Researcher: The target is a subunit of cytochrome c oxidase, the last enzyme of the respiratory chain. Where does our nanobody sit on it?

Target sequence: MSEETPLRTVGFDARFPNQNQTKHCWQSYVDYHKCINAKGEDFEPCKVFFKTYSALCPVDWVEKWDGQREAGKFAGDLN

Starting nanobody: DVQLVESGGGLVQPGGSLRLSCAASESIVGKYEMAWYRQGPGEQRELVAVIFTRGSTLYADSVKGRFTISRDNAKNMVYLLMSNLRPEDTAVYYCNRPNHEPWGQGTQVTVSS

Modelled complex:
């Protein structure tokens, strides 16, 4: 999923000037949920993604995304 | 809003043990991942331990083998058993759903000789 089309790494939110960390946050969040959907929550290698996005992502972004997933409204492909 | 009340902190000597408790005002324990965080003086809050909905766990490298997260879903409680405590474990400890707000007041753990 991408909300923007530029070739360069531009963040989704101007409040976060480190654009590589913004994309790394998003990718890790999506990868975690893809991983546990495929392998199950107990699959230890998935937990690396959990740890990564927990360190990189702003709390309010993860809270929003968790709510969206619970409501069936998350934009990212988790399969 | 879910209210989170941490307790069980205190002053302890190096090598000692404490058991922290976290009471949630709503039935969220077992429904969602739950975690303990800590924040030392002048430091950012760091993740210490996670218990996932199916019961598996994740620990920060600095506490592996010394700390154990557990829960009681029926009582809506989360626990952190801390063993072999070191001065660097001194911090305010918080429980919450990972990456969610609001935070409770936390419980102070002080490890000093």
């Amino acid at each position: 999923m991408s909300e923007e089309t530029p070739l360069r790494t531009v963040g989704f939110d101007a409040r976060f000037p480190n654009q590589n960390q913004t994309k790394h946050c998003w990718q890790s969040y999506v990868d975690y949920h893809k991983c546990i959907n495929a392998k199950g929550e107990d699959f230890e290698p998935c937990k690396v993604f959990f740890k990564t996005y927990s360190a990189l992502c702003p709390v309010d972004w993860v809270e929003k995304w968790d709510g969206q997933r619970e409501a069936g409204k998350f934009a990212g492909d988790l399969n | 809003d879910v209210q989170l009340v941490e307790s069980g902190g205190g002053l302890v000597q190096p090598g000692g043990s404490l058991r922290l408790s976290c009471a949630a005002s709503e039935s969220i324990v077992g429904k969602y991942e739950m975690a303990w965080y800590r924040q030392g003086p002048g430091e950012q809050r760091e993740l210490v331990a996670v218990i996932f909905t199916r019961g598996s766990t994740l620990y920060a490298d600095s506490v592996k083998g010394r700390f154990t997260i557990s829960r009681d879903n029926a009582k809506n409680m989360v626990y952190l058993l801390m063993s072999n405590l070191r001065p660097e474990d001194t911090a305010v400890y918080y429980c919450n759903r990972p990456n969610h707000e609001p935070w409770g007041q936390g419980t102070q753990v002080t490890v000093s000789s």

Modeller: On a mostly helical surface. Numbering each chain sequentially, the target offers an acidic loop at Glu41 and Asp42, a stretch with Lys47, Phe50 and Ser54, and an acid-rich helix running from Val59 to Glu70. The binder's CDR2 meets the loop, Lys47 and Phe50, while CDR3 reaches from Phe50 to the acidic helix. All structures and outcomes here are computed, so each verdict reflects a prediction of the interface and no laboratory measurement.

Researcher: Each design is compared with the reference, the best so far, and swaps always name binder residues. What does p.Arg54Ile/p.Thr57Tyr do to the starting design?

Modeller: It is predicted to bind more weakly. In the reference, Arg54 lies against the target's Glu41 and hydrogen-bonds to it through the backbone, while Thr57 has a backbone hydrogen bond with Lys47. The variant cannot be placed reliably, and either swap could be responsible.

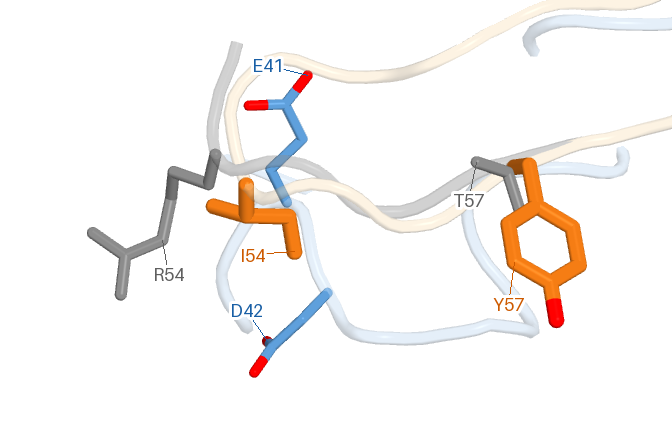
The p.Arg54Ile/p.Thr57Tyr design near target Glu41 and Asp42, with old side chains gray, new ones orange and target residues blue. The close-ups each come from a single predicted structure, whose polar contacts are dashed; some don't hold up in repeat predictions, and the text doesn't count them.

Researcher: And p.Arg97His/p.Glu101Asn, in CDR3?

Modeller: The calculation disfavors it. Arg97 forms a salt bridge with the target's Glu70, whereas Glu101 only grazes Val59 and Glu63. A shorter, mostly neutral histidine would struggle to keep that bridge, but this is an inference, since the pose is uncertain and the swaps come together.

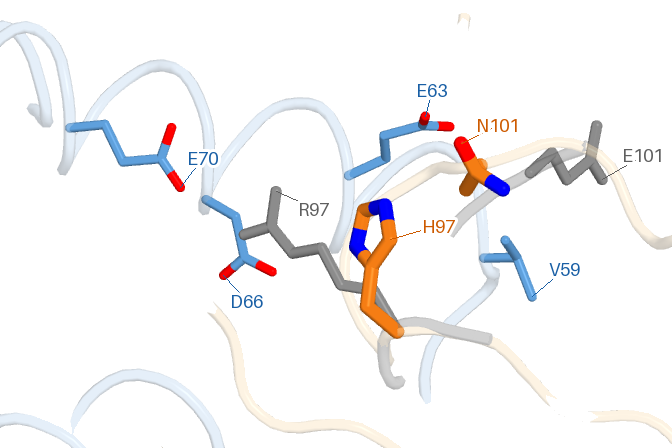
The p.Arg97His/p.Glu101Asn design laid onto the earlier pose, with target Val59, Glu63, Asp66 and Glu70.

Researcher: How about p.Arg54Asp/p.Glu101Ile?

Modeller: It is expected to be a weaker binder. Aspartate would put a negative charge beside the target's Glu41, and isoleucine offers Glu63 no polar partner. Either might matter, and no dependable pose emerges.

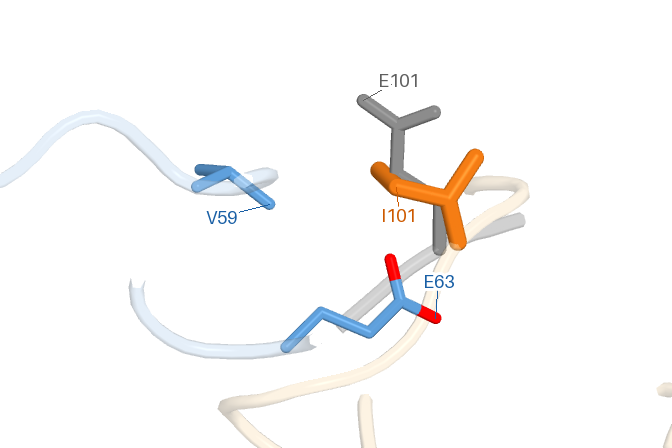
The p.Glu101Ile swap laid onto the earlier pose, beside target Val59 and Glu63.

Researcher: What happens with p.Glu101His alone?

Modeller: It is predicted to bind more tightly and becomes the reference. Where glutamate hardly engaged, His101 rests against the target's Val59, Asp60 and Glu63, hydrogen-bonds to both acids and adds a backbone bond with Glu63. Replacing a negative charge with a hydrogen-bond donor plausibly suits this acidic helix. Elsewhere, binder Arg54 shifts its packing from Glu41 to Asp42, and binder Tyr32 eases away from Glu70.

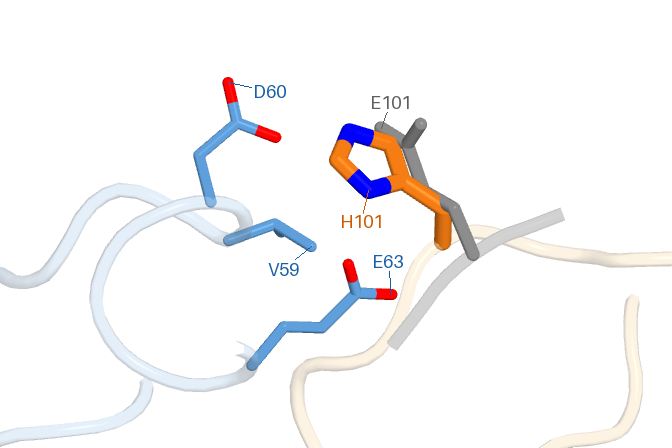
The p.Glu101His swap with target Val59, Asp60 and Glu63.

Researcher: With His101 in place, what does p.Asn99Thr do?

Modeller: It is expected to reduce affinity sharply. Asn99 hydrogen-bonds to the target's Ser54 and nestles against Ser54 and Val62. Threonine is polar too, but it branches closer to the backbone and may be unable to reproduce that bond. The model finds no convincing placement.

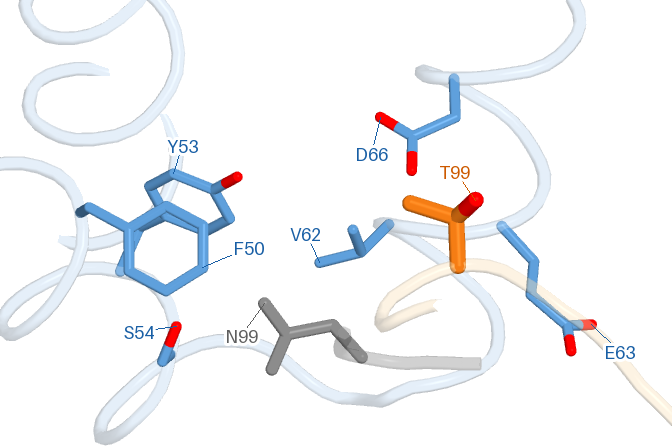
The p.Asn99Thr swap laid onto the earlier pose, among target Phe50, Tyr53, Ser54, Val62, Glu63 and Asp66.

Researcher: What about p.Thr57Leu/p.His100Asn?

Modeller: That pair is strongly disfavored by the calculation. Thr57 now only brushes the target's Lys47, but His100 leans on Glu63 and hydrogen-bonds to Asp66. Losing the histidine looks costlier, though neither swap is isolated and the new pose is unresolved.

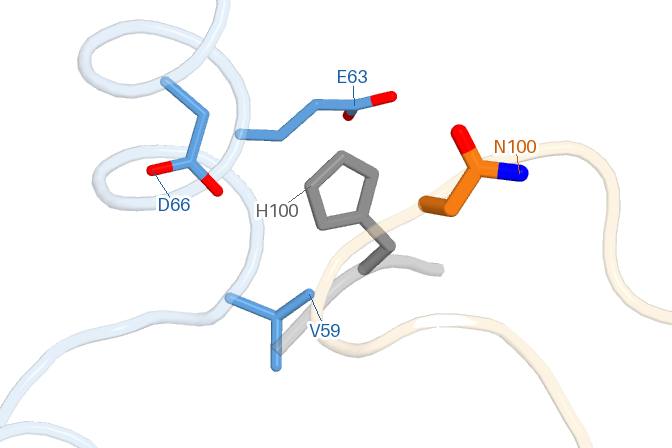
The p.His100Asn swap near target Val59, Glu63 and Asp66.

Researcher: How does p.Ser56Asp fare?

Modeller: Predicted affinity is essentially unchanged, so the reference stays. Serine's hydrogen bond to the target's Lys47 becomes a salt bridge, but the aspartate also sits near the negative Asp42 and Glu44. Attraction and repulsion may roughly cancel.

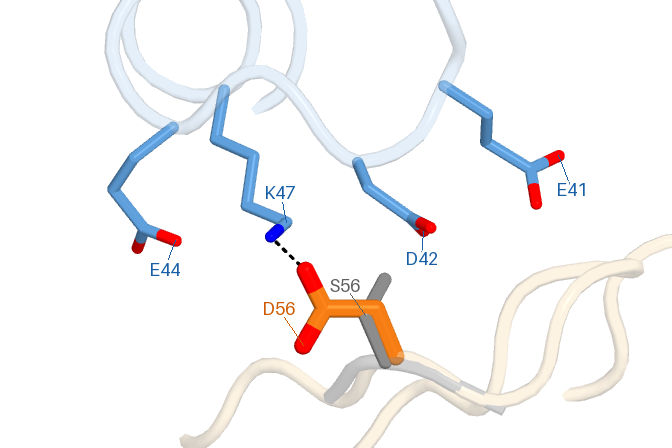
The p.Ser56Asp swap with target Glu41, Asp42, Glu44 and Lys47.

Researcher: And p.Phe52Met/p.Leu58Phe?

Modeller: This design is predicted to bind more weakly. Phe52 fits against the target's Glu41, Lys47 and Phe50, and Leu58 against Phe50 and Lys51. Both replacements are hydrophobic, so shape may matter as well as greasiness, although there is no trustworthy pose to show which swap interferes.

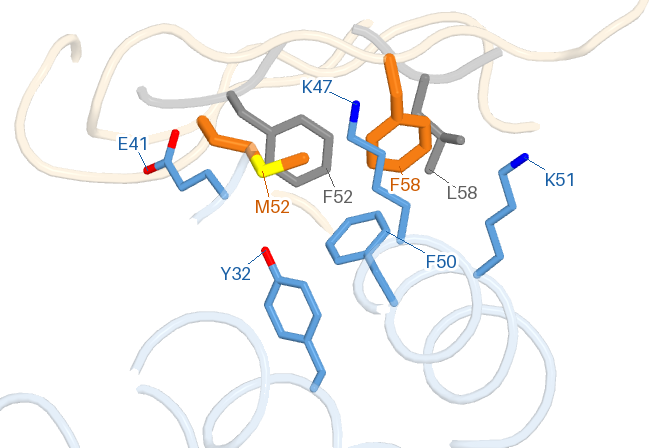
The p.Phe52Met/p.Leu58Phe design with target Tyr32, Glu41, Lys47, Phe50 and Lys51.

Researcher: What do the lysines of p.Phe52Lys/p.His101Lys do?

Modeller: They are expected to make a much weaker binder, and the model cannot settle on a pose. Lys52 would replace an aromatic contact with a positive charge near the target's Lys47, while Lys101 gives up the ring that bonds to Asp60 and Glu63. The blame cannot be divided.

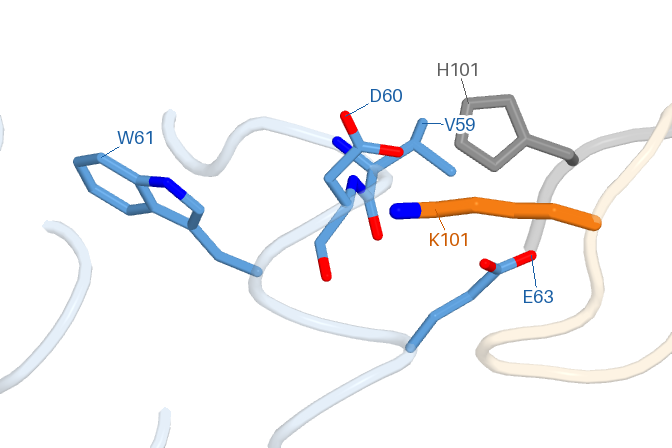
The p.His101Lys swap laid onto the earlier pose, with target Val59, Asp60, Trp61 and Glu63.

Researcher: How does p.Asn99Val compare?

Modeller: It is expected to reduce affinity. Valine touches the target's Ser54, Val59 and Val62, but its side chain cannot hydrogen-bond to Ser54, and binder His101 loses its bond to Asp60. Binder Tyr32 gains a hydrogen bond to Glu70 and Arg97 a salt bridge to Asp66, apparently without making up the difference.

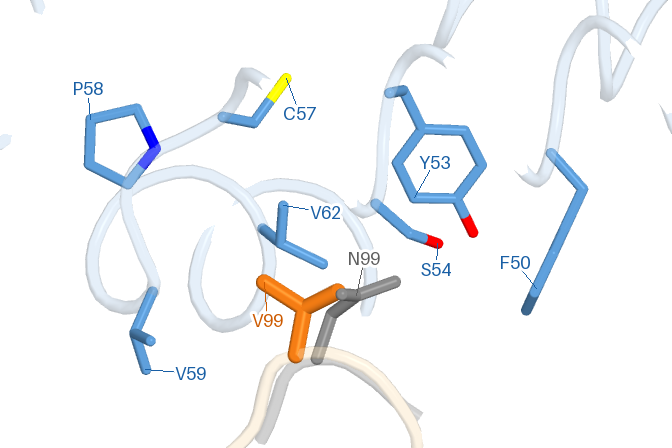
The p.Asn99Val swap among target Phe50, Tyr53, Ser54, Cys57, Pro58, Val59 and Val62.

Researcher: And p.Ser56Gly?

Modeller: The calculation disfavors it. Glycine drops the hydrogen bond to the target's Lys47 and merely skims Asp42, and the His101 bond to Asp60 also disappears. Since serine and aspartate perform alike, a polar partner for Lys47 seems useful here.

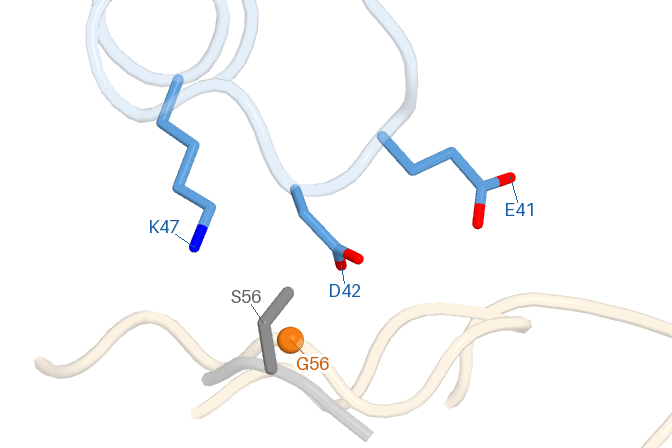
The p.Ser56Gly swap near target Glu41, Asp42 and Lys47.

Researcher: What comes of p.His100Tyr/p.His101Asn?

Modeller: It is predicted to bind far more weakly. Together the histidines hydrogen-bond to the target's Asp60, Glu63 and Asp66. Tyrosine and asparagine can donate hydrogen bonds too, but their different reach may not suit these acids. The variant's placement is too uncertain to check.

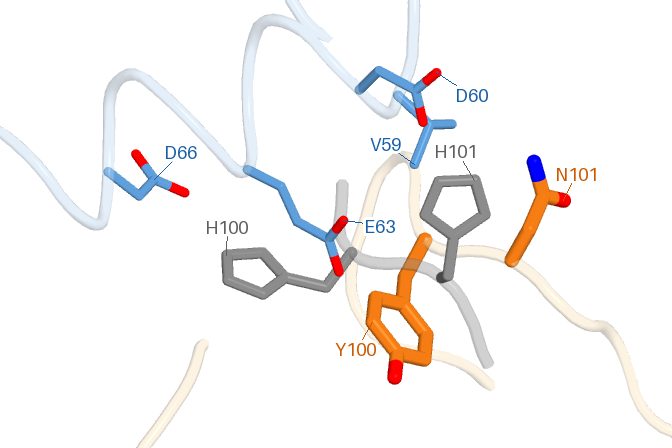
The p.His100Tyr/p.His101Asn design with target Val59, Asp60, Glu63 and Asp66.

Researcher: What about p.Leu58Tyr?

Modeller: It is expected to be a much weaker binder. Leucine's contacts with the target's Phe50 and Lys51 give way to no credible pose. The earlier design carrying Phe58 is also disfavored, so an aromatic ring may be too bulky here.

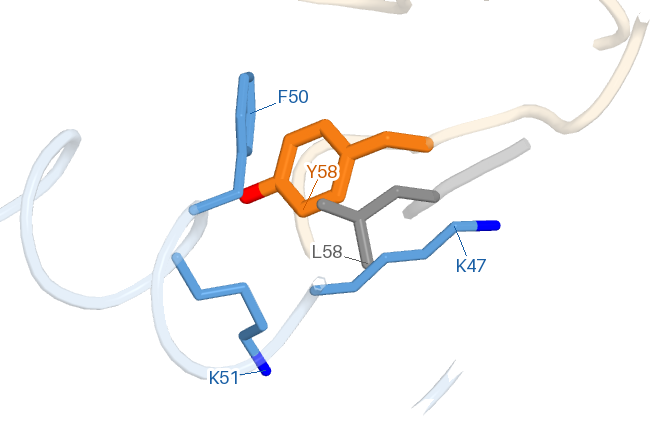
The p.Leu58Tyr swap beside target Lys47, Phe50 and Lys51.

Researcher: And p.Thr57Gln/p.Asn99Thr?

Modeller: The calculation strongly disfavors it, again without a reliable pose. Thr57 has little contact with the target to lose, while Asn99 has its bond to Ser54. Thr99 alone already causes a large predicted loss, so this says little about glutamine.

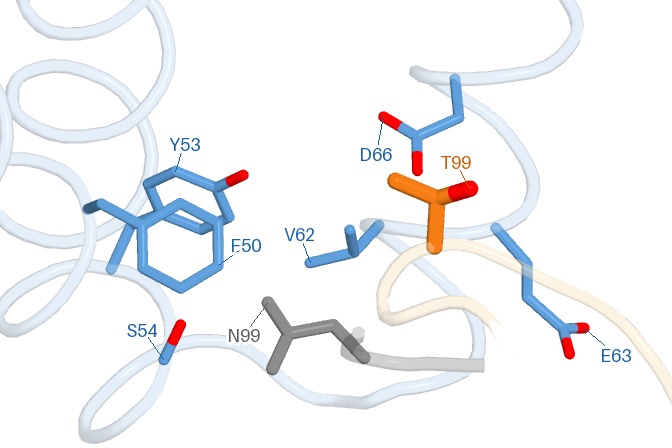
The p.Asn99Thr swap laid onto the earlier pose, with target Phe50, Tyr53, Ser54, Val62, Glu63 and Asp66.

Researcher: What does p.Pro98Ala do?

Modeller: It is expected to enhance affinity, and the reference now carries Ala98 with His101. Proline presses against the target's Phe50, whereas alanine makes only light contact, and binder Arg54 regains its packing with Glu41. Those changes do not readily explain the gain. Perhaps removing proline's backbone constraint lets CDR3 settle better.

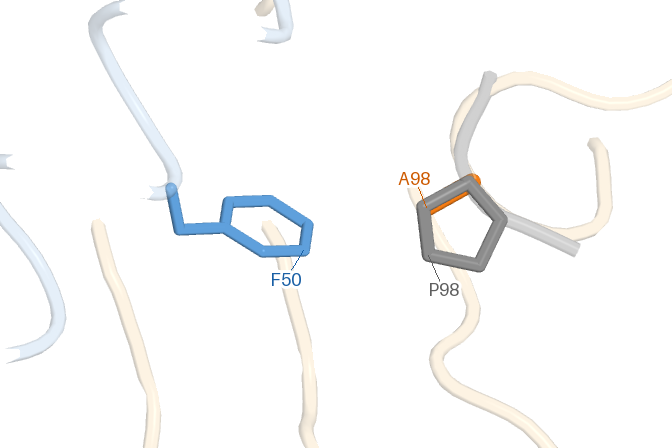
The p.Pro98Ala swap beside target Phe50.

Researcher: How does p.Asn99Thr behave next to Ala98?

Modeller: It is predicted to bind more weakly than the new reference. This time threonine has a defined position, against the target's Phe50, Tyr53 and Ser54, but the hydrogen bond to Ser54 and the contact with Val62 are gone. As with valine, other packing does not seem to replace asparagine's bond.

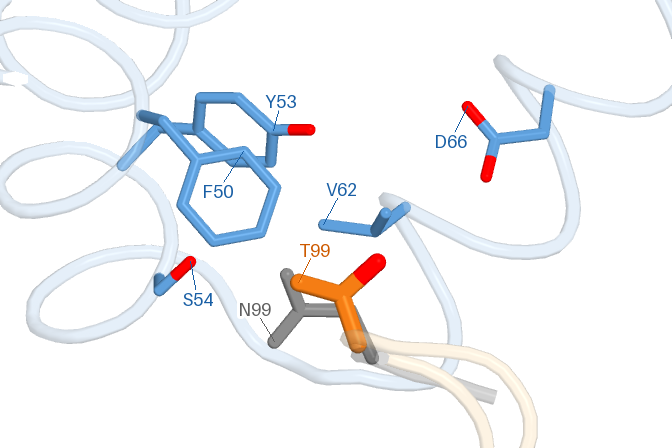
The p.Asn99Thr swap with target Phe50, Tyr53, Ser54, Val62 and Asp66.

Researcher: What about p.Thr53Lys/p.Arg54Leu?

Modeller: This design is expected to be a stronger binder and takes over as the reference. Thr53's hydrogen bonds to the target's Glu41 give way to a Lys53 salt bridge with Glu41 and a backbone bond with Asp42. Leu54 loses arginine's salt bridge to Asp42 but still lies against both acids, and its backbone bond moves from Glu41 to Asp42. Binder Gly55 and Ser56 add backbone bonds to Asp42, and Glu33 bonds to the target's Tyr32, while Phe52 leaves Glu41. CDR2 appears to close around Asp42 while keeping a positive charge near the acids, though neither swap can be credited alone.

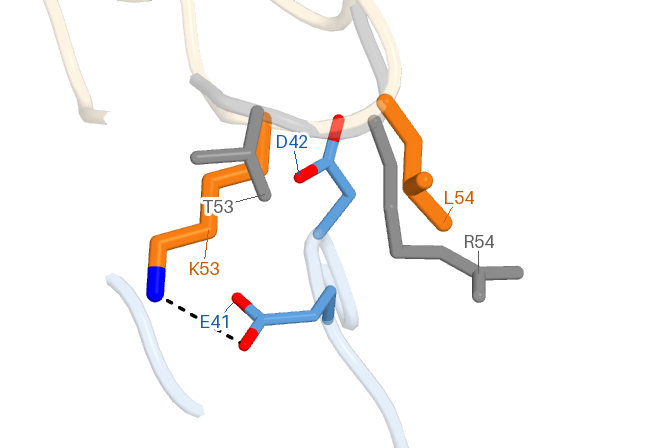
The p.Thr53Lys/p.Arg54Leu design with target Glu41 and Asp42, the old binder laid onto the new pose.

Researcher: And p.Tyr32Asn, in the binder's CDR1?

Modeller: It is expected to reduce affinity greatly. The tyrosine only grazes the target's Glu70, and asparagine makes no lasting contact, which hardly explains so large a drop. Binder Arg97 also loses a salt bridge to Asp66, so the ring may help position CDR3.

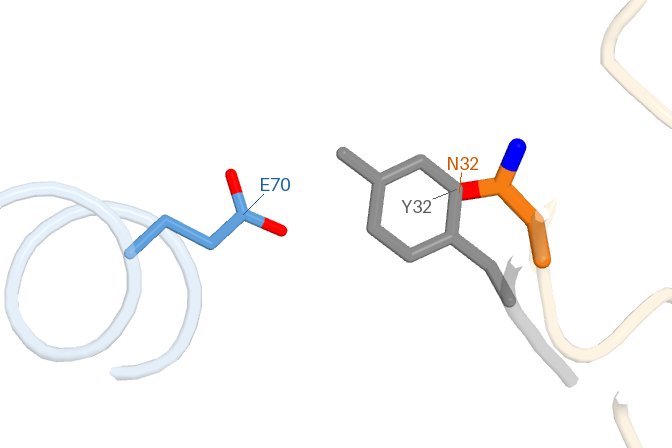
The p.Tyr32Asn swap near target Glu70.

Researcher: What happens with p.Val50Glu?

Modeller: It is predicted to bind much more weakly, with no well-defined pose. Val50 sits against the target's Phe50. Glutamate would put a charge against that nonpolar ring, probably at a heavy cost in shed water.

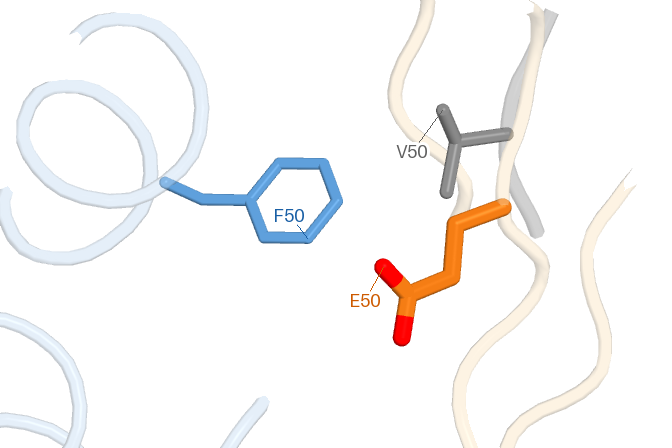
The p.Val50Glu swap beside target Phe50.

Researcher: Which design comes out best overall?

Modeller: The one carrying p.Thr53Lys/p.Arg54Leu/p.Pro98Ala/p.Glu101His. It is predicted to bind far more tightly than the start, although confidence in its modelled interface is only moderate.

Final nanobody: DVQLVESGGGLVQPGGSLRLSCAASESIVGKYEMAWYRQGPGEQRELVAVIFKLGSTLYADSVKGRFTISRDNAKNMVYLLMSNLRPEDTAVYYCNRANHHPWGQGTQVTVSS

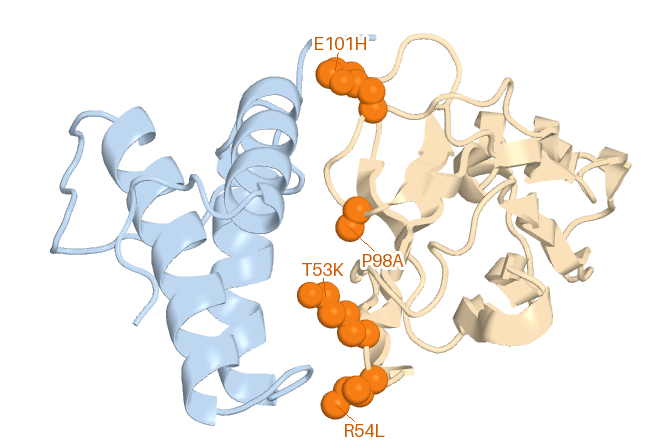
The whole final complex, target pale blue and binder pale orange, with side chains that differ from the start as orange spheres.

Researcher: So what does this target want from a binder?

Modeller: The predictions favor a hydrophobic center with polar contacts on either side. The binder's Val50, Phe52 and Leu58 cover the target's Phe50, with alanine preferred to proline at nearby position 98. At the acidic loop, they favor Lys53 and Leu54 as a pair, with the CDR2 backbone bonding to Asp42 and a small polar residue at 56 meeting Lys47. Along the helices, Asn99 bonds to the target's Ser54, His100 and His101 serve Asp60, Glu63 and Asp66, and Arg97 pairs with Asp66 and Glu70, perhaps supported by the binder's Tyr32.

On the binder, the predictions argue against glutamate at 50 or 101, tyrosine at 58, threonine or valine at 99, glycine at 56 and asparagine at 32. Replacing Phe52, Arg97 or either CDR3 histidine also looks unfavorable, although that evidence comes only from combined swaps.